User: The target is the thiamine biosynthesis protein ThiS from Cyanobacteriota.

Target sequence: MKETMTVKVNGELKTCSSGLKLPQFLQAQGLNSRLIAIEYNGEILHHQFWETTEIQPGDILEIVTIVGGG

Starting nanobody, numbered sequentially along the chain: QWQLVESGGGLVQAGGSLRLSCTASGFPYGIFRMGWYRQTAGNEREWVAFITRSGDTVYADSVKGRFTISRDNAKNTVYLQMNSLKPEDTAVYYCATRTAPPPPTTSWGQGTPVTVSS

Model: All structures and binding effects here are computed, not measured.

User: What happens with P28T and F32A together in the binder?

Model: The pair is predicted to be beneficial and becomes the running best. In CDR1, Phe32 lies against the target's Tyr40, Asn41 and Glu43, whereas Ala32 reaches only Asn41. Position 28 makes no lasting contact as either residue. Elsewhere, binder Ala100 gains contact with target Glu43, while binder Arg33 loses a hydrogen bond to the target's Gly58 backbone and binder Pro103 leaves target Thr52. These contacts do not readily explain the gain, and neither mutation can be credited alone.

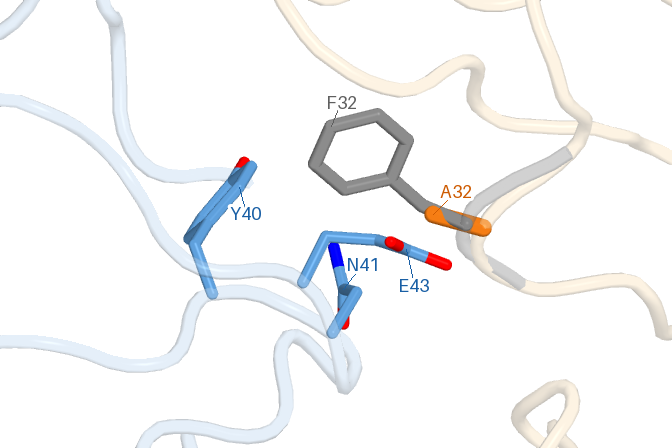
F32A beside target Tyr40, Asn41 and Glu43, with the old side chain gray, the new one orange and target residues blue. Only one of the repeated predictions is pictured each time, with dashes for its possible hydrogen bonds; the description keeps to bonds found in a majority of the models.

User: What about adding G30L?

Model: This is predicted to be beneficial, so it is carried forward. Gly30 in CDR1 has no stable contact, but leucine rests against target Glu43, and binder Arg33 gains a hydrogen bond to target Asn41. Leucine may help by covering the nonpolar stem of the glutamate side chain.

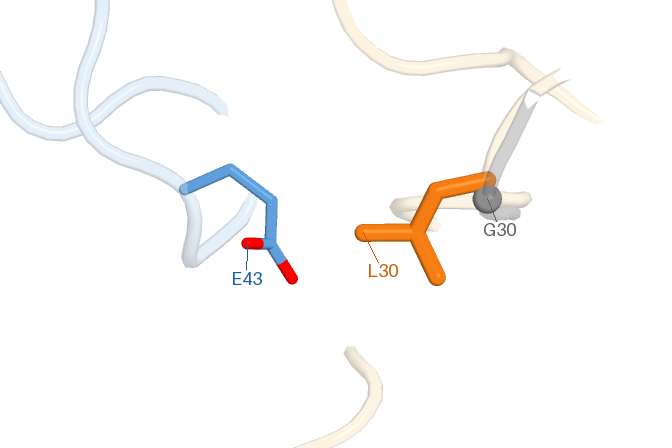
G30L with target Glu43.

User: How does S54R fare?

Model: It is predicted to be neutral, and the running best keeps Ser54. This CDR2 serine has no consistent partner, while arginine forms a salt bridge with target Glu39. The attraction may only just repay the cost of shedding water and holding a flexible side chain still.

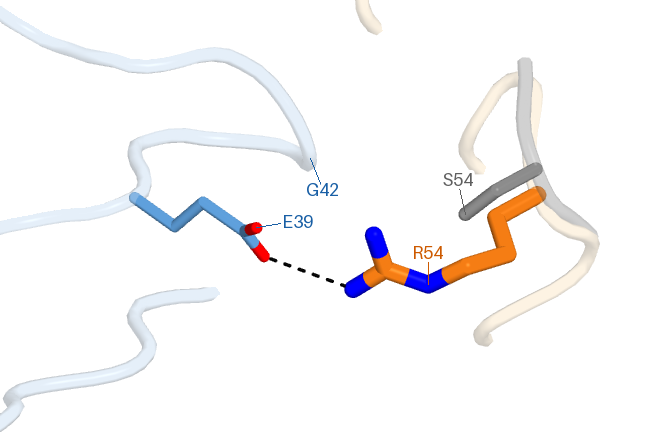
S54R with target Glu39 and Gly42.

User: And D56T, in the same loop?

Model: D56T is predicted to be beneficial and joins the running best. Binder Asp56 puts a negative charge near target Glu62, whereas the uncharged threonine just grazes target Ile60. In the binder's framework, Trp47 also trades packing against target Thr6 for hydrogen bonds to its backbone and side chain. Since threonine itself touches so little, relief of charge repulsion is a likely explanation.

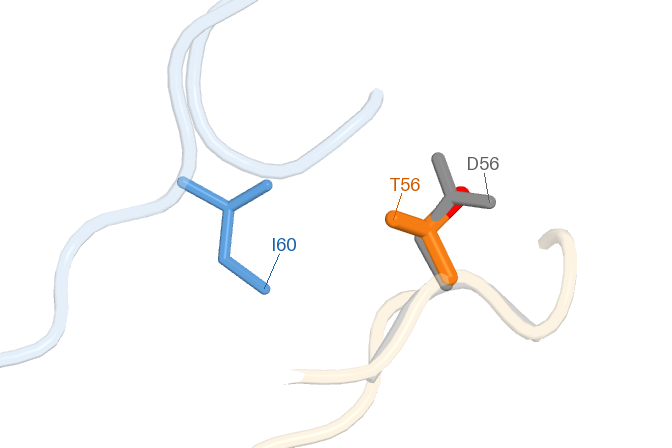
D56T with target Ile60.

User: What do R33L and V58I do together?

Model: The combination is predicted to be deleterious and is not kept. Leu33 in CDR1 still touches target Asn41, but lacks arginine's hydrogen bond to it and the salt bridge to target Asp59. In CDR2, Ile58 keeps valine's contacts with the target's Lys8 and Ile60 and adds Val7, Leu13 and Gly58. Binder Tyr37 and Trp47 lose their hydrogen bonds to the target. The lost polar contacts may outweigh the added packing, though the variant does not separate the two mutations.

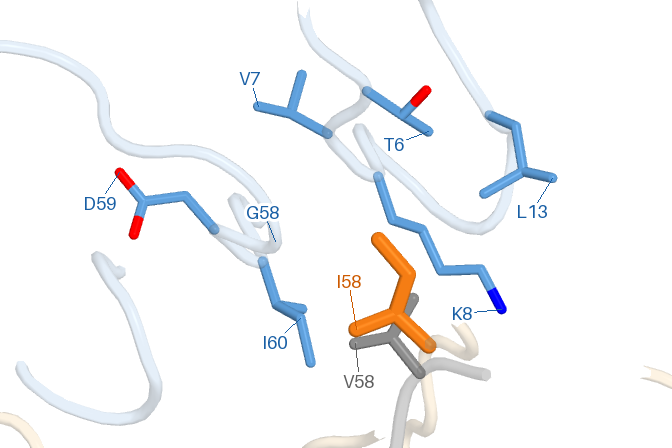
V58I with target Thr6, Val7, Lys8, Leu13, Gly58, Asp59 and Ile60.

User: What is the effect of T52N?

Model: It is predicted to be strongly deleterious. In the running best, Thr52 of CDR2 fits against the target's Asn41 and Gly42. The variant cannot be placed reliably on the target, so its contacts are unknown. A longer, more polar amide may fit poorly where the compact threonine sits.

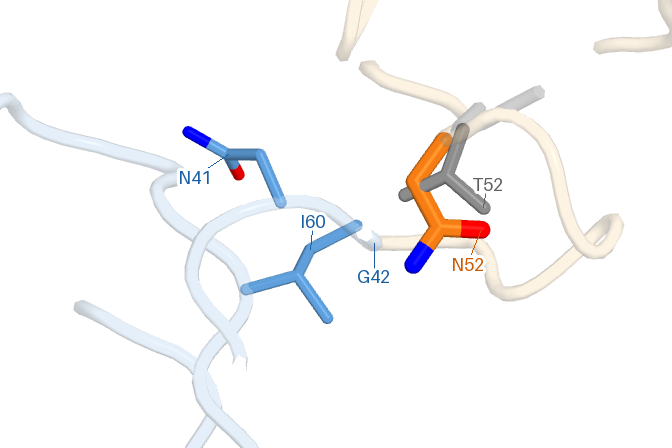
T52N with target Asn41, Gly42 and Ile60.

User: And R53N, next door?

Model: This mutation is predicted to be highly deleterious. Binder Arg53 forms a salt bridge with target Glu43, which the shorter, uncharged asparagine hardly reaches. That suggests this charge pair matters, unlike the one arginine offers at binder position 54.

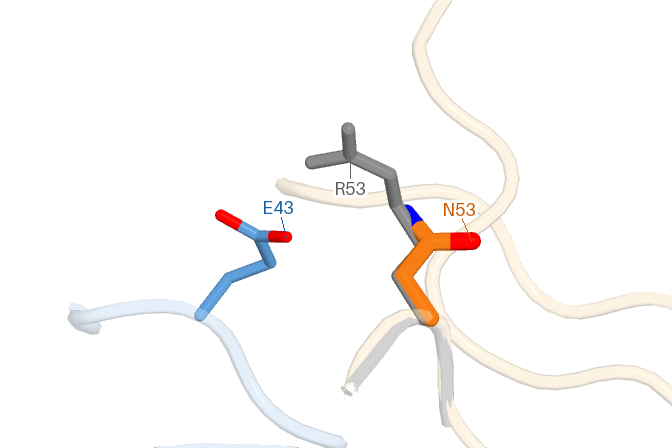
R53N with target Glu43.

User: What if A32Q accompanies R53N?

Model: Against the running best, the pair is predicted to be strongly deleterious. It alters both the binder's Ala32, which touches target Asn41, and the arginine that pairs with target Glu43, and no dependable complex emerges. Because R53N is very costly alone, the glutamine's own effect is unclear.

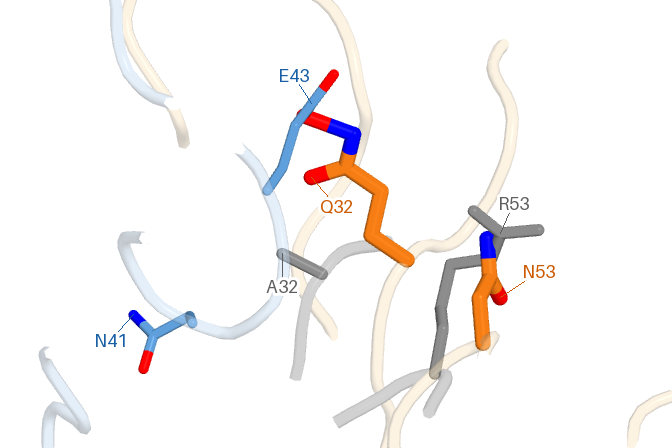
A32Q and R53N with target Asn41 and Glu43.

User: Turning to CDR3, what does R98F do?

Model: Phenylalanine here is predicted to be severely deleterious. Binder Arg98 has four partners on the target: it hydrogen-bonds to Tyr40 and the Glu54 backbone, lies against Gln56 and forms a salt bridge with Asp59. The variant's placement is uncertain, but a phenyl ring can supply neither the charge nor those hydrogen bonds, which plausibly explains the drop.

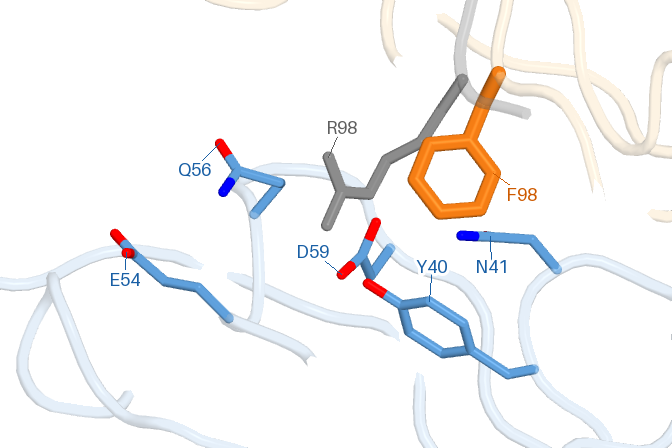
R98F with target Tyr40, Asn41, Glu54, Gln56 and Asp59.

User: How about R33G with R98K?

Model: Together they are predicted to be strongly deleterious. Both binder arginines that pair with target Asp59 are replaced, and no trustworthy binding arrangement remains. Lysine keeps a positive charge but lacks arginine's broad, flat array of hydrogen-bond donors, while glycine has no side chain. Whether lysine alone would be tolerated stays open.

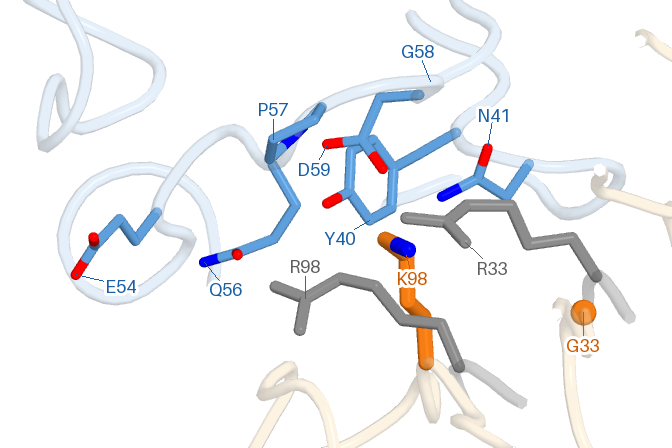
R33G and R98K with target Tyr40, Asn41, Glu54, Gln56, Pro57, Gly58 and Asp59.

User: What does R98Y give?

Model: It is predicted to be highly deleterious. Tyrosine settles against the target's Tyr40 and Asn41, without arginine's hydrogen bonds or its salt bridge to target Asp59. Binder Ala32 also leaves target Asn41, and binder Tyr37 and Trp47 lose hydrogen bonds to the target backbone. Aromatic packing appears to be a poor substitute for the polar network.

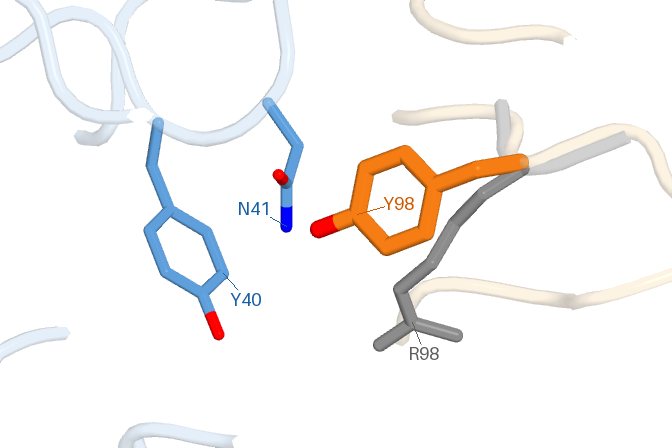
R98Y with target Tyr40 and Asn41, the old binder superimposed on the new pose.

User: And R98N?

Model: Asparagine, too, is predicted to be severely deleterious. The modelled complex is too uncertain to read contacts from. Although polar, asparagine is uncharged and probably too short to link the target's Tyr40, Glu54 and Asp59 as arginine does.

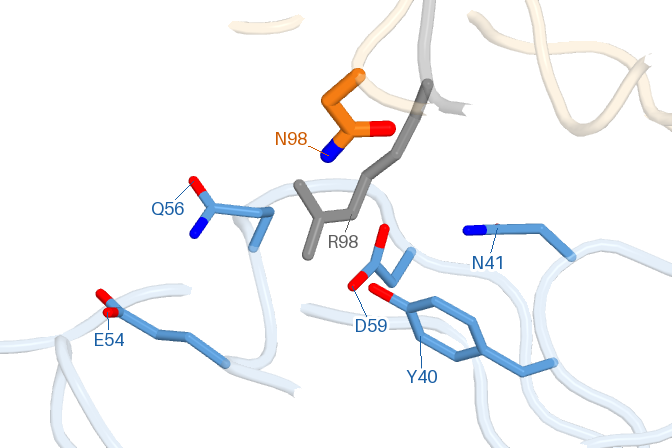
R98N with target Tyr40, Asn41, Glu54, Gln56 and Asp59, the variant superimposed on the earlier design's pose.

User: Back in CDR1, what about A32N alone?

Model: A32N is predicted to be strongly deleterious. Alanine sits against target Asn41, while the variant finds no convincing position on the target. Size alone is an unlikely cause, since the starting design accommodates phenylalanine here. A polar amide may instead be enclosed without suitable hydrogen-bond partners.

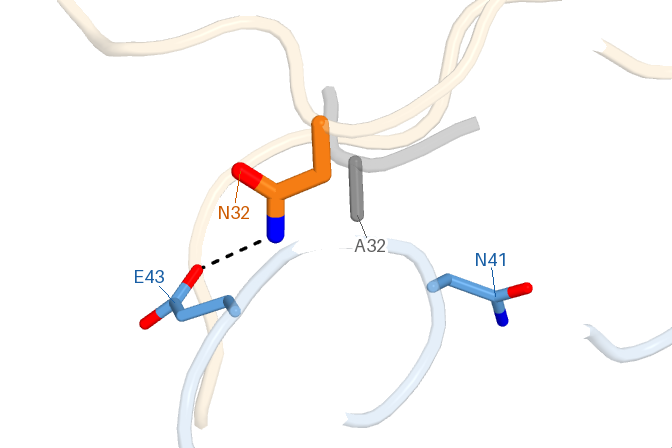
A32N with target Asn41 and Glu43.

User: How does P104S compare with the running best?

Model: It is predicted to be highly deleterious. Pro104 in CDR3 nestles against the target's Tyr40 and Thr53, but serine only brushes Tyr40. Binder Pro101 loses the target's Leu45 and Phe49, although binder Pro102 picks up Leu45. Binder Arg33 also switches its hydrogen bond from target Asn41 to the target's Gly58 backbone. Proline probably provides both a nonpolar surface and the stiffness that positions the loop.

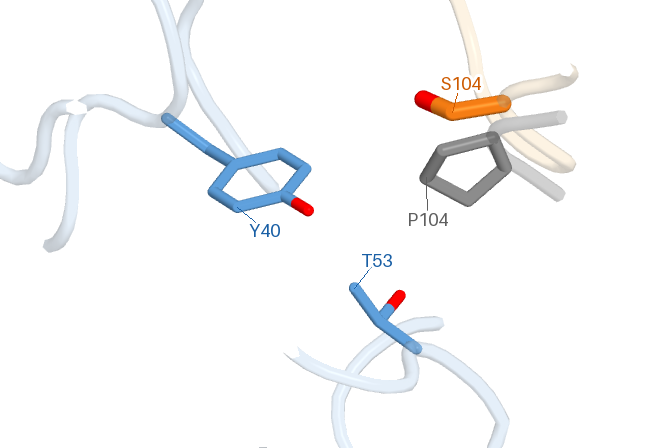
P104S with target Tyr40 and Thr53.

User: What happens when A32G is paired with R33L?

Model: This variant is predicted to be strongly deleterious. The binder's Gly32 backbone gains a hydrogen bond to target Glu43 in place of alanine's contact with target Asn41. Binder Leu33 touches Asn41 but gives up the hydrogen bond to it and the salt bridge to target Asp59. Despite new CDR2 contacts, binder Leu30 leaves Glu43, and binder Tyr37 and Trp47 lose bonds to the target backbone. Both variants containing R33L fall behind, which hints at the missing arginine, though neither isolates it.

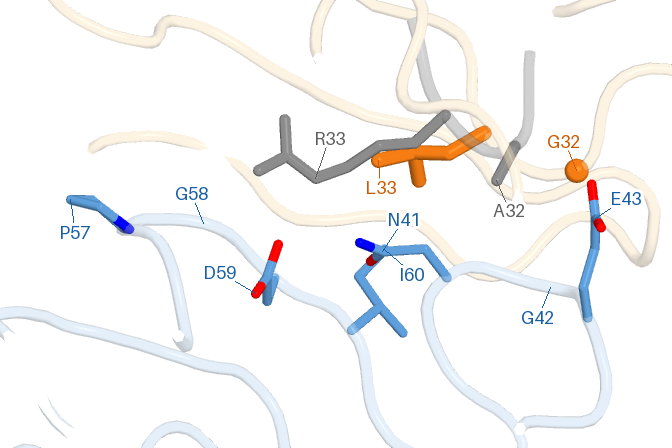
A32G and R33L with target Asn41, Gly42, Glu43, Pro57, Gly58, Asp59 and Ile60.

User: And R33Q by itself?

Model: On its own, it is predicted to be severely deleterious. There is no reliable complex to inspect. Glutamine could in principle hydrogen-bond to target Asn41 as arginine does, but it cannot form the salt bridge to target Asp59, so arginine's charge and reach are probably what matter.

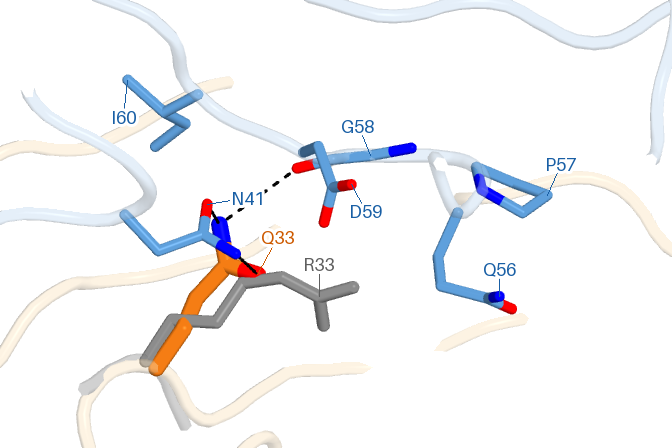
R33Q with target Asn41, Gln56, Pro57, Gly58, Asp59 and Ile60.

User: What about V58D in CDR2?

Model: Aspartate is predicted to be highly deleterious here. Binder Val58 rests against the target's Lys8 and Ile60, and the variant's binding geometry is unresolved. A nearby lysine might seem to invite an acid, but valine probably meets its hydrocarbon stem, in a nonpolar patch where burying a charge is costly.

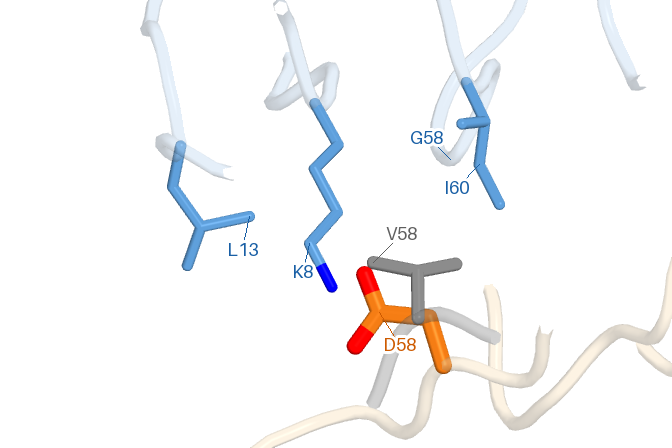
V58D with target Lys8, Leu13, Gly58 and Ile60.

User: What does R98Q do?

Model: It is predicted to be strongly deleterious. The variant has no well-defined placement on the target. Glutamine is longer than asparagine and can donate hydrogen bonds, yet it lacks the charge to pair with target Asp59. As with the other replacements, this suggests the site needs arginine's combination of length, charge and donors.

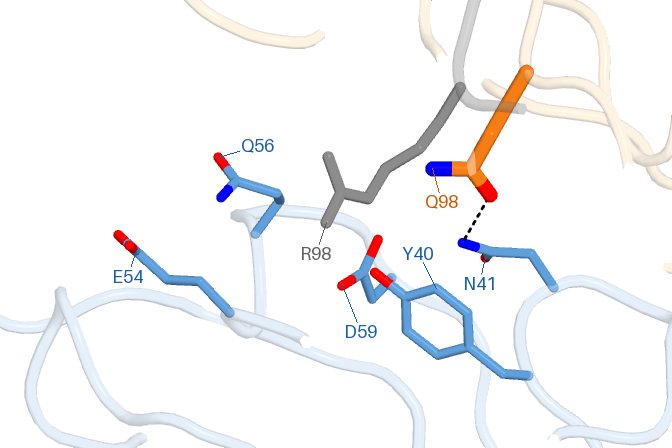
R98Q with target Tyr40, Asn41, Glu54, Gln56 and Asp59.

User: Which design is best overall?

Model: The one carrying P28T, G30L, F32A and D56T. Together these mutations are predicted to be strongly beneficial relative to the start, and the interface is modelled with confidence.

Its sequence: QWQLVESGGGLVQAGGSLRLSCTASGFTYLIARMGWYRQTAGNEREWVAFITRSGTTVYADSVKGRFTISRDNAKNTVYLQMNSLKPEDTAVYYCATRTAPPPPTTSWGQGTPVTVSS

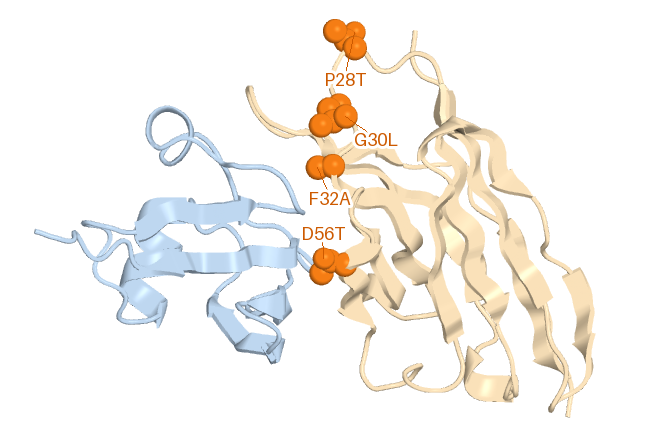
The whole final complex, with the target pale blue, the binder pale orange and side chains that differ from the start as orange spheres.

User: What does this target want from a binder?

Model: The predictions favor arginines aimed at particular acidic residues: binder Arg33 and Arg98 at target Asp59, and binder Arg53 at target Glu43. Placement seems to count for more than total charge, since another arginine at position 54 brings no predicted gain.

Around these, they favor close packing by the binder: Leu30 on target Glu43, Thr52 on target Asn41 and Gly42, nonpolar Val58 on target Lys8 and Ile60, and rigid Pro104 on target Tyr40 and Thr53. Alanine suits position 32, though its benefit is seen only alongside P28T. The framework's Tyr37 and Trp47 add modelled hydrogen bonds, but no variant tests them directly.

The predictions disfavor replacing any of the three arginines, placing aspartate at binder position 56 or 58, putting asparagine at 32 or 52, and exchanging Pro104 for serine.